# Side-chain swaps in a minibinder against a Novosphingobium SIMPL domain-containing protein

The binder covered an exposed strand near the C-terminus of its target, a SIMPL domain-containing protein from Novosphingobium, together with the faces of two neighbouring helices. All structures and binding effects described here were computed rather than measured, and may be mistaken.

Target sequence: MSLASPVFILANAIAPAPGTSQIVVHGTGTVETLPDTATIGFSLRGEARTSDDAVRSVNDNRKSIVDAVSAIAPVVLHDGELALQPVRGEDCKRDYGKEMLSAGPCAILGYVATMDVTVQTSSVKDAATLVSLIGRLKGYEPSVKAFRIGDDASARRAAIAEAVKDARGSAEALARATGSSLGRIISMSDTLEPGDRSDELRPPAPRQEAAPSVKIEQHVEVPITPAPIETKASVTVTYELLP

Starting binder, 94 residues: SNPPPLVIWFIHIDSPKFKGDIVLFRDKEGKPKQINDELYSDDSDGDDEEIKKEADELLKELKDVFEDYAENGGSKNSDLLEERLRKVLKKYVD

The binder's first strand paired with target residues Ser213 to Glu221. Its second and third strands lay against the target helices bearing Ala71 and Leu137, and its second helix covered target Val214 and Ile216. Each mutant was built on and compared with the baseline, the best design up to that point. All swaps were in the binder.

## p.Ser15His/p.Arg86Met/p.Asp94Tyr

Introducing p.Ser15His/p.Arg86Met/p.Asp94Tyr gave essentially no shift in predicted binding. In the second helix, Arg86 had rested on target Ile216, and the nonpolar Met86 also reached Val214. Loop residue His15 settled against target Ser213, which serine had only grazed, while Tyr94 lost a faint contact there. The added packing brought no net benefit, and the baseline stood.

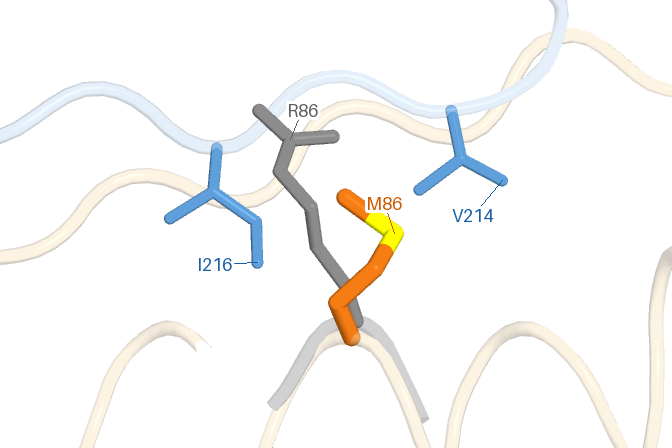
The p.Arg86Met swap near target Val214 and Ile216, with the old side chain gray, the new one orange and target residues blue. Here and below, any dashes link polar atoms that lie close in one sampled model; the text goes by what most predictions agree on, which may be fewer bonds.

## p.Phe25His/p.Asp94Asn

Modelled engagement of the target by p.Phe25His/p.Asp94Asn waned sharply, and the mutant could not be placed reliably. Phe25, on the second strand, had covered target Ala71 and Ile72, whereas terminal Asp94 only brushed Ser213. A polar histidine on that hydrophobic patch was the likelier cause, although the swaps were not separated.

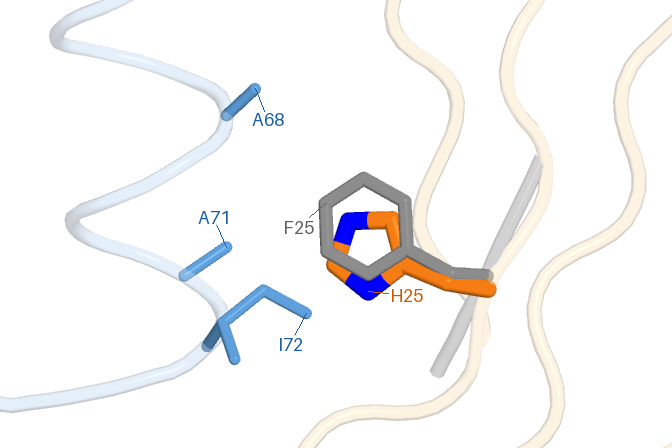
The p.Phe25His swap beside target Ala68, Ala71 and Ile72.

## p.His12Arg/p.Phe25Tyr

Compared with the baseline, p.His12Arg/p.Phe25Tyr was predicted to reduce affinity, and its binding position was uncertain. His12, on the first strand, had leaned on target Lys215 and hydrogen-bonded to it through the backbone. Arginine may have been repelled by that lysine, or the hydroxyl of Tyr25 may have suited the nonpolar target Ala71 and Ile72 poorly.

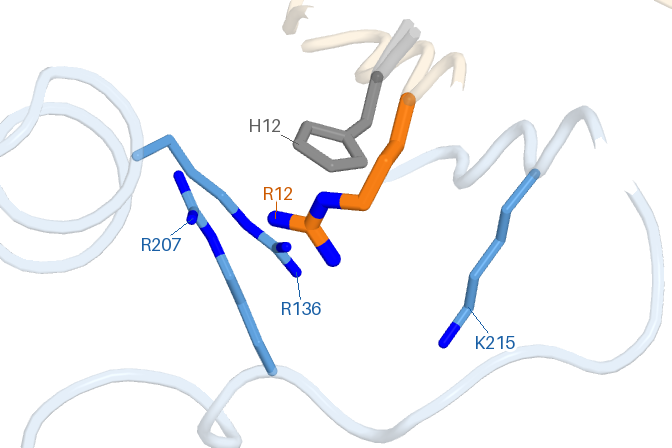
The p.His12Arg swap with target Arg136, Arg207 and Lys215.

## p.Ile13Gln

For p.Ile13Gln, predicted affinity fell steeply, and no dependable complex emerged. Ile13 had made only marginal contact with target Ser213, so the interface contacts did not explain the loss. Isoleucine favors strands, and a polar replacement may have unsettled the binder's first strand or its packing within the fold.

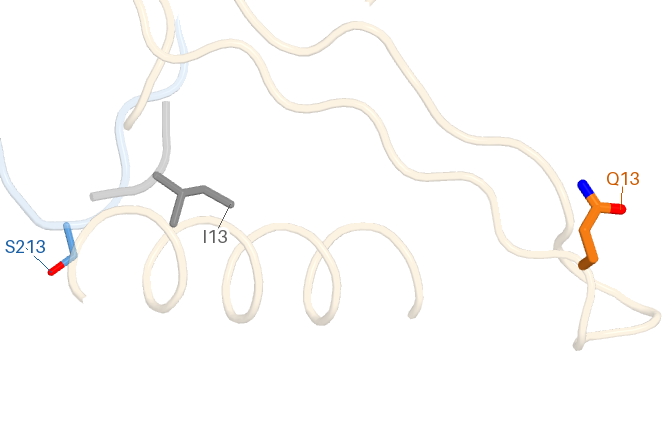
The p.Ile13Gln mutant laid onto the earlier design's pose, near target Ser213.

## p.Arg86Tyr

Judged against the baseline, the modelled hold of p.Arg86Tyr was neither firmer nor looser. Tyrosine kept arginine's contact with target Ile216, added Val214 and hydrogen-bonded to the Ile216 backbone. Binder Leu85 also met Ile216. As with methionine, extra contact from position 86 brought no evident gain, and the swap was not retained.

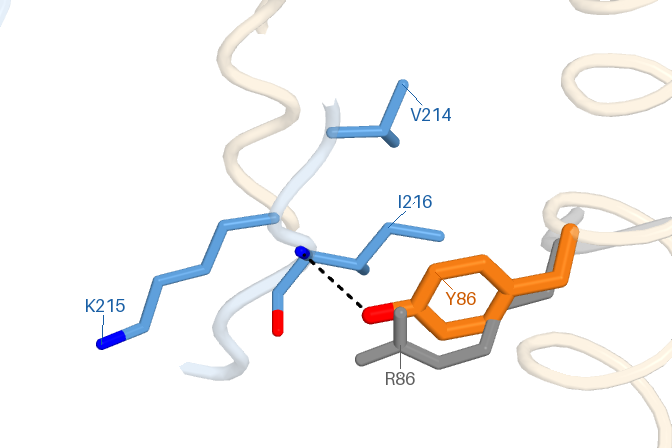
The p.Arg86Tyr swap over target Val214, Lys215 and Ile216.

## p.Asp27Ile

Introducing p.Asp27Ile led to a decline in predicted binding and left the binder's placement in doubt. Asp27, on the second strand, had sat against target Ala71. A hydrophobic residue might have seemed a better partner for alanine, but the branched side chain may have crowded the site or disturbed the adjoining binder loop.

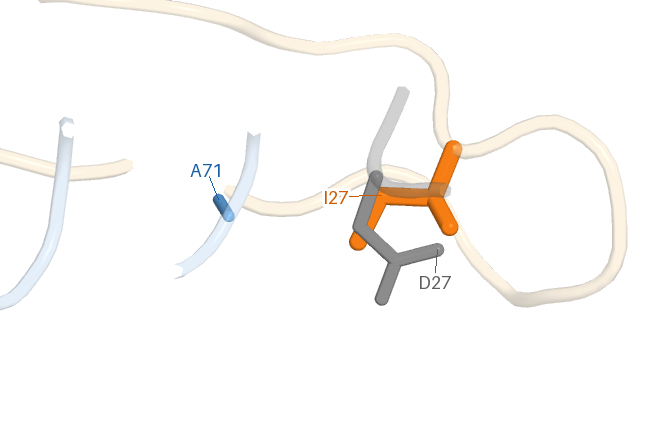
The p.Asp27Ile swap next to target Ala71.

## p.Ile8Val/p.Ile13Phe/p.Arg86His

Computed engagement by p.Ile8Val/p.Ile13Phe/p.Arg86His weakened. On the first strand, Val8 preserved isoleucine's backbone hydrogen bond to target His219, and Phe13 packed against Val214 where isoleucine had only skimmed Ser213. His86, like arginine, lay on target Ile216. These contacts did not account for the decline.

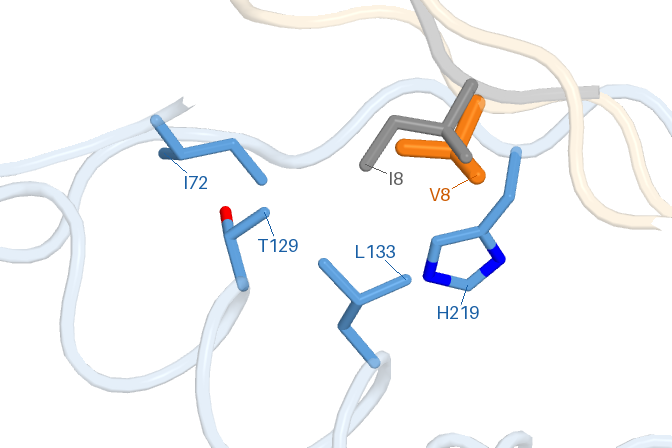
The p.Ile8Val swap among target Ile72, Thr129, Leu133 and His219.

## p.His12Asp/p.Asp48Glu

Relative to the baseline, p.His12Asp/p.Asp48Glu was predicted to reduce affinity greatly, with no trustworthy binding arrangement. Asp48, in the first helix, had no persistent target contact, which pointed toward position 12. Aspartate offered a charge complementary to target Lys215, but it is a poor strand former and lacks the ring that had rested on that lysine.

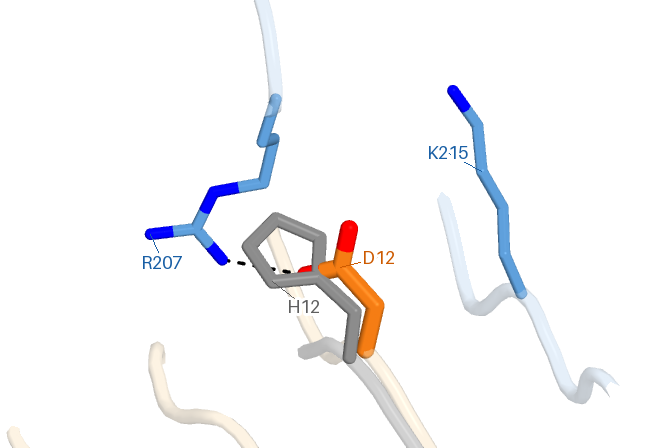
The p.His12Asp swap near target Arg207 and Lys215.

## p.Leu6Phe/p.Leu89Asp

For p.Leu6Phe/p.Leu89Asp, computed affinity dropped markedly, and the complex could not be modelled with confidence. Loop residue Leu6 had contacted target Ile72 and Glu221, bonding to the latter's backbone, while Leu89 in the second helix had covered Val214 and Ile216. Burying a charge against that hydrophobic pair was probably costly, though the bulkier Phe6 could also have contributed.

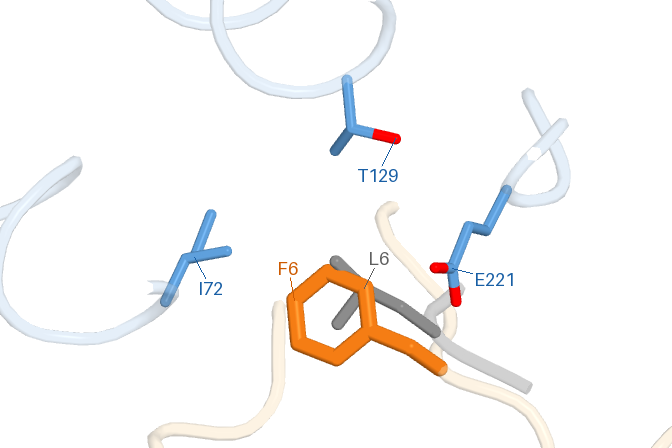
The p.Leu6Phe swap beside target Ile72, Thr129 and Glu221.

## p.Phe10Tyr

The modelled hold of p.Phe10Tyr on the target was firmer than the baseline's. Like phenylalanine, this first-strand tyrosine lay against target Arg136 and His219 and formed a backbone hydrogen bond with Glu217. The added hydroxyl may have suited these polar surroundings, although no new bond was identified. This mutant became the baseline.

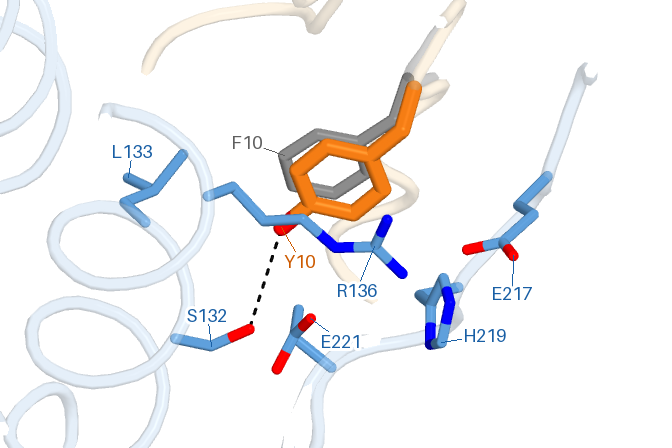
The p.Phe10Tyr swap with target Leu133, Arg136, Glu217 and His219.

## p.Ile8Val/p.Ile13Leu/p.Leu85Phe

Introducing p.Ile8Val/p.Ile13Leu/p.Leu85Phe left predicted binding about level. Val8 kept the backbone bond to target His219 but gave up isoleucine's packing on Leu133 and Glu221. Leu13 reached target Val214 as binder Leu89 lost it, and Phe85, like leucine, only grazed Ile216. Binder Lys28 gained a backbone bond to target Ala71. Gains and losses may have cancelled, and the baseline was kept.

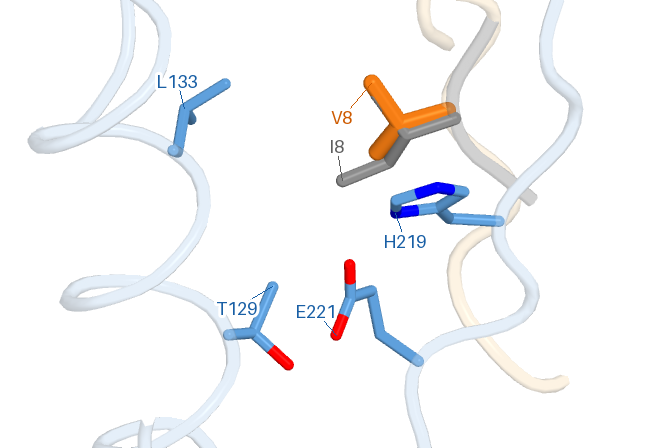
The p.Ile8Val swap near target Thr129, Leu133, His219 and Glu221.

## p.Val23Ala/p.Asp37Ala

Predicted engagement by p.Val23Ala/p.Asp37Ala strengthened. On the third strand, Asp37 surrendered its salt bridge to target Lys138, and Ala37 packed on Leu137. Val23, on the second strand, had contacted that leucine, whereas Ala23 only brushed target Leu133. Binder Tyr10 now reached Leu133, and the backbones of binder Lys28 and Asn36 bonded to target Ala71 and Ser64, respectively. Smaller side chains plausibly let the sheet sit closer to the helices. Both swaps were carried forward.

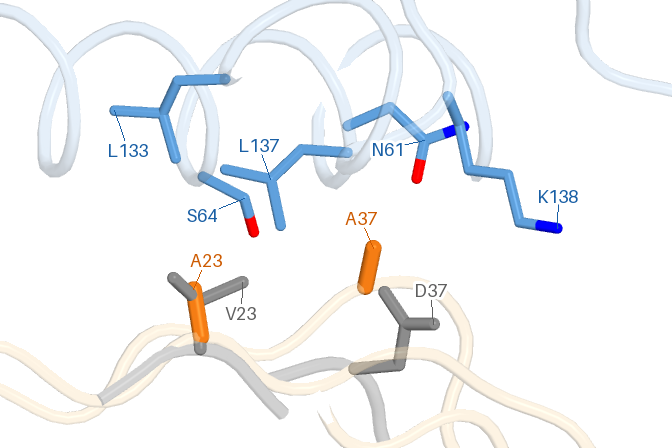
The p.Val23Ala and p.Asp37Ala swaps facing target Ser64, Leu133, Leu137 and Lys138.

## p.Lys28Arg/p.Asn36Pro/p.Asp64Lys

Compared with the baseline, p.Lys28Arg/p.Asn36Pro/p.Asp64Lys was predicted to lower affinity. Loop residue Arg28 retained the backbone bond to target Ala71 and added packing on Ile72 and Pro74, while binder position 64 stayed off the interface. Pro36 lost the backbone bond to target Ser64. Binder Asp21, Ala37 and Glu38 also lost their respective interactions with target Lys138, Leu137 and Asn61. Proline, which lacks an amide hydrogen, may have distorted the third strand.

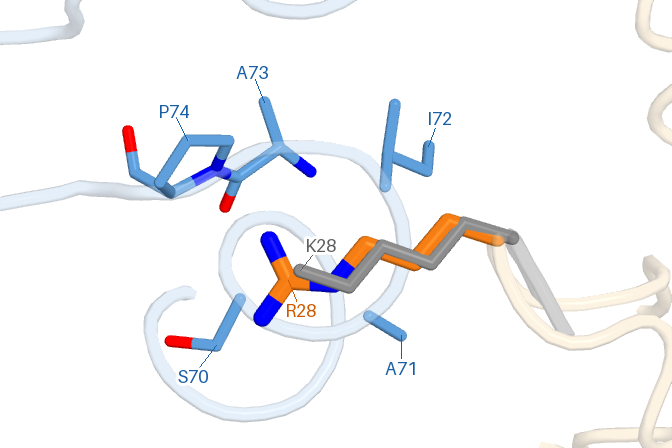
The p.Lys28Arg swap along target Ser70 to Pro74.

## p.Glu38Gly/p.Ser78Asn/p.Glu82Lys

For p.Glu38Gly/p.Ser78Asn/p.Glu82Lys, predicted affinity rose. Loop residue Glu38 had hydrogen-bonded to target Ser57 and Asn61 and packed on Asn61 and Lys138, whereas glycine merely skimmed Lys138. In the second helix, Asn78 remained marginal to target Gln218, and Lys82 stayed on Ile216. New contacts joined binder Lys28 to the target Ser70 backbone, Ala37 to Lys138, and Leu85 to Ile216. Glycine may have allowed a closer fit, but no swap was isolated. All three entered the baseline.

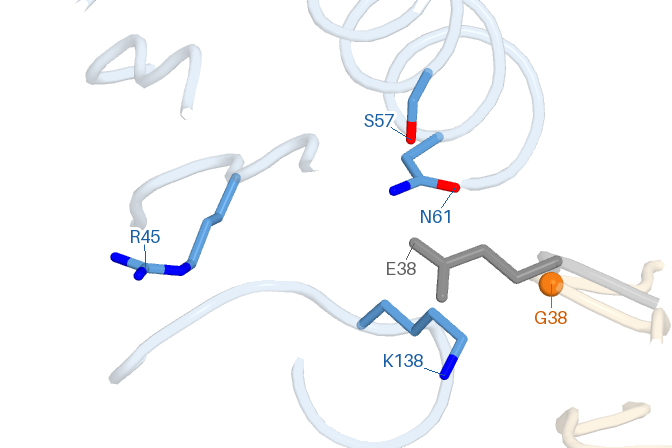
The p.Glu38Gly swap near target Arg45, Ser57, Asn61 and Lys138.

## p.Ile8Val/p.Ala37Asn/p.Leu85Met

Judged against the baseline, the computed hold of p.Ile8Val/p.Ala37Asn/p.Leu85Met was far looser. Val8 and Met85 maintained the contacts with target His219 and Ile216, and binder Lys28 gained Ile72. Asn37 stayed on target Lys138 but lost Leu137. Because Val8 had also appeared in a neutral mutant, the larger, polar residue at 37 was a plausible but unproven cause.

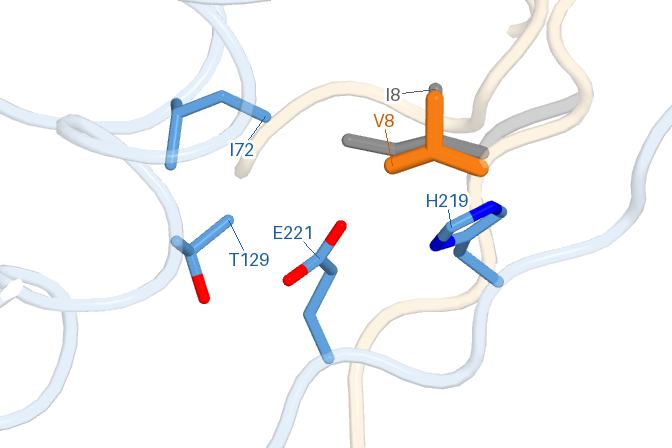
The p.Ile8Val swap with target Ile72, Thr129, His219 and Glu221.

## p.Ile8His/p.Trp9Gln

Introducing p.Ile8His/p.Trp9Gln produced a large decline in predicted binding, without a credible docked structure. Ile8 had paired with the backbone of target His219, and Trp9 had spread across Ile216 and Gln218. Two polar replacements in mid-strand probably removed hydrophobic support for the pairing.

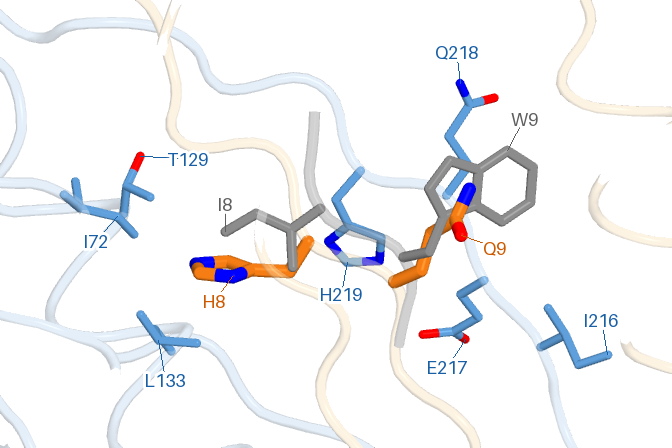
The p.Ile8His/p.Trp9Gln mutant laid onto the earlier design's pose, with target Ile72, Leu133 and Ile216 to His219.

## Final design

The best design carried p.Phe10Tyr/p.Val23Ala/p.Asp37Ala/p.Glu38Gly/p.Ser78Asn/p.Glu82Lys. It was predicted to bind far better than the starting binder, and its interface was modelled with confidence.

Final sequence: SNPPPLVIWYIHIDSPKFKGDIALFRDKEGKPKQINAGLYSDDSDGDDEEIKKEADELLKELKDVFEDYAENGGSKNNDLLKERLRKVLKKYVD

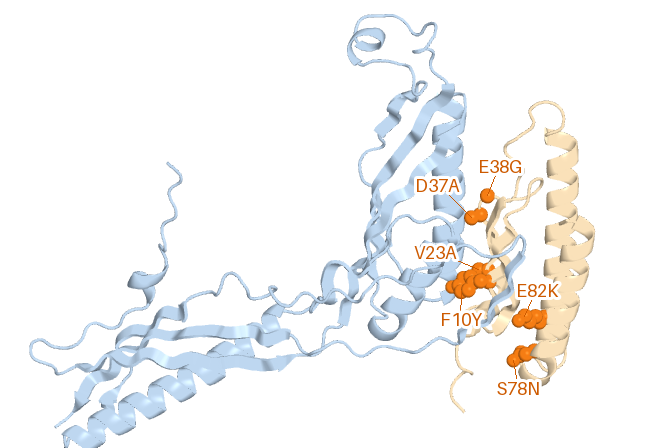
The final complex, with the target pale blue, the binder pale orange and side chains that differ from the start shown as orange spheres.

## What the target wanted from a binder

The predictions favored a continuous strand pairing, from binder Leu6, Ile8, Tyr10, His12 and Asp14 to the backbones of target Glu221, His219, Glu217, Lys215 and Ser213. Tyrosine at 10, against target Leu133, Arg136 and His219, was the only improvement traced to a single swap. Hydrophobic side chains appeared to support the pairing, with binder Trp9, Ile11, Leu85, Leu89 and Val93 covering target Val214 and Ile216.

Against the target helices, the models favored Phe25 on target Ala71 and Ile72, with Asp27 beside it. Near target Leu137 and Lys138 they favored small residues at binder positions 23, 37 and 38, even at the cost of a salt bridge and side-chain hydrogen bonds, although those swaps were tested only in combination.

The predictions argued directly against glutamine at binder position 13 and isoleucine at 27, and found no benefit in extra contacts at 86. With less certainty, because other swaps accompanied them, they disfavored polar residues at 8, 9, 25 and 37, a charge at 12 or 89, and proline at 36.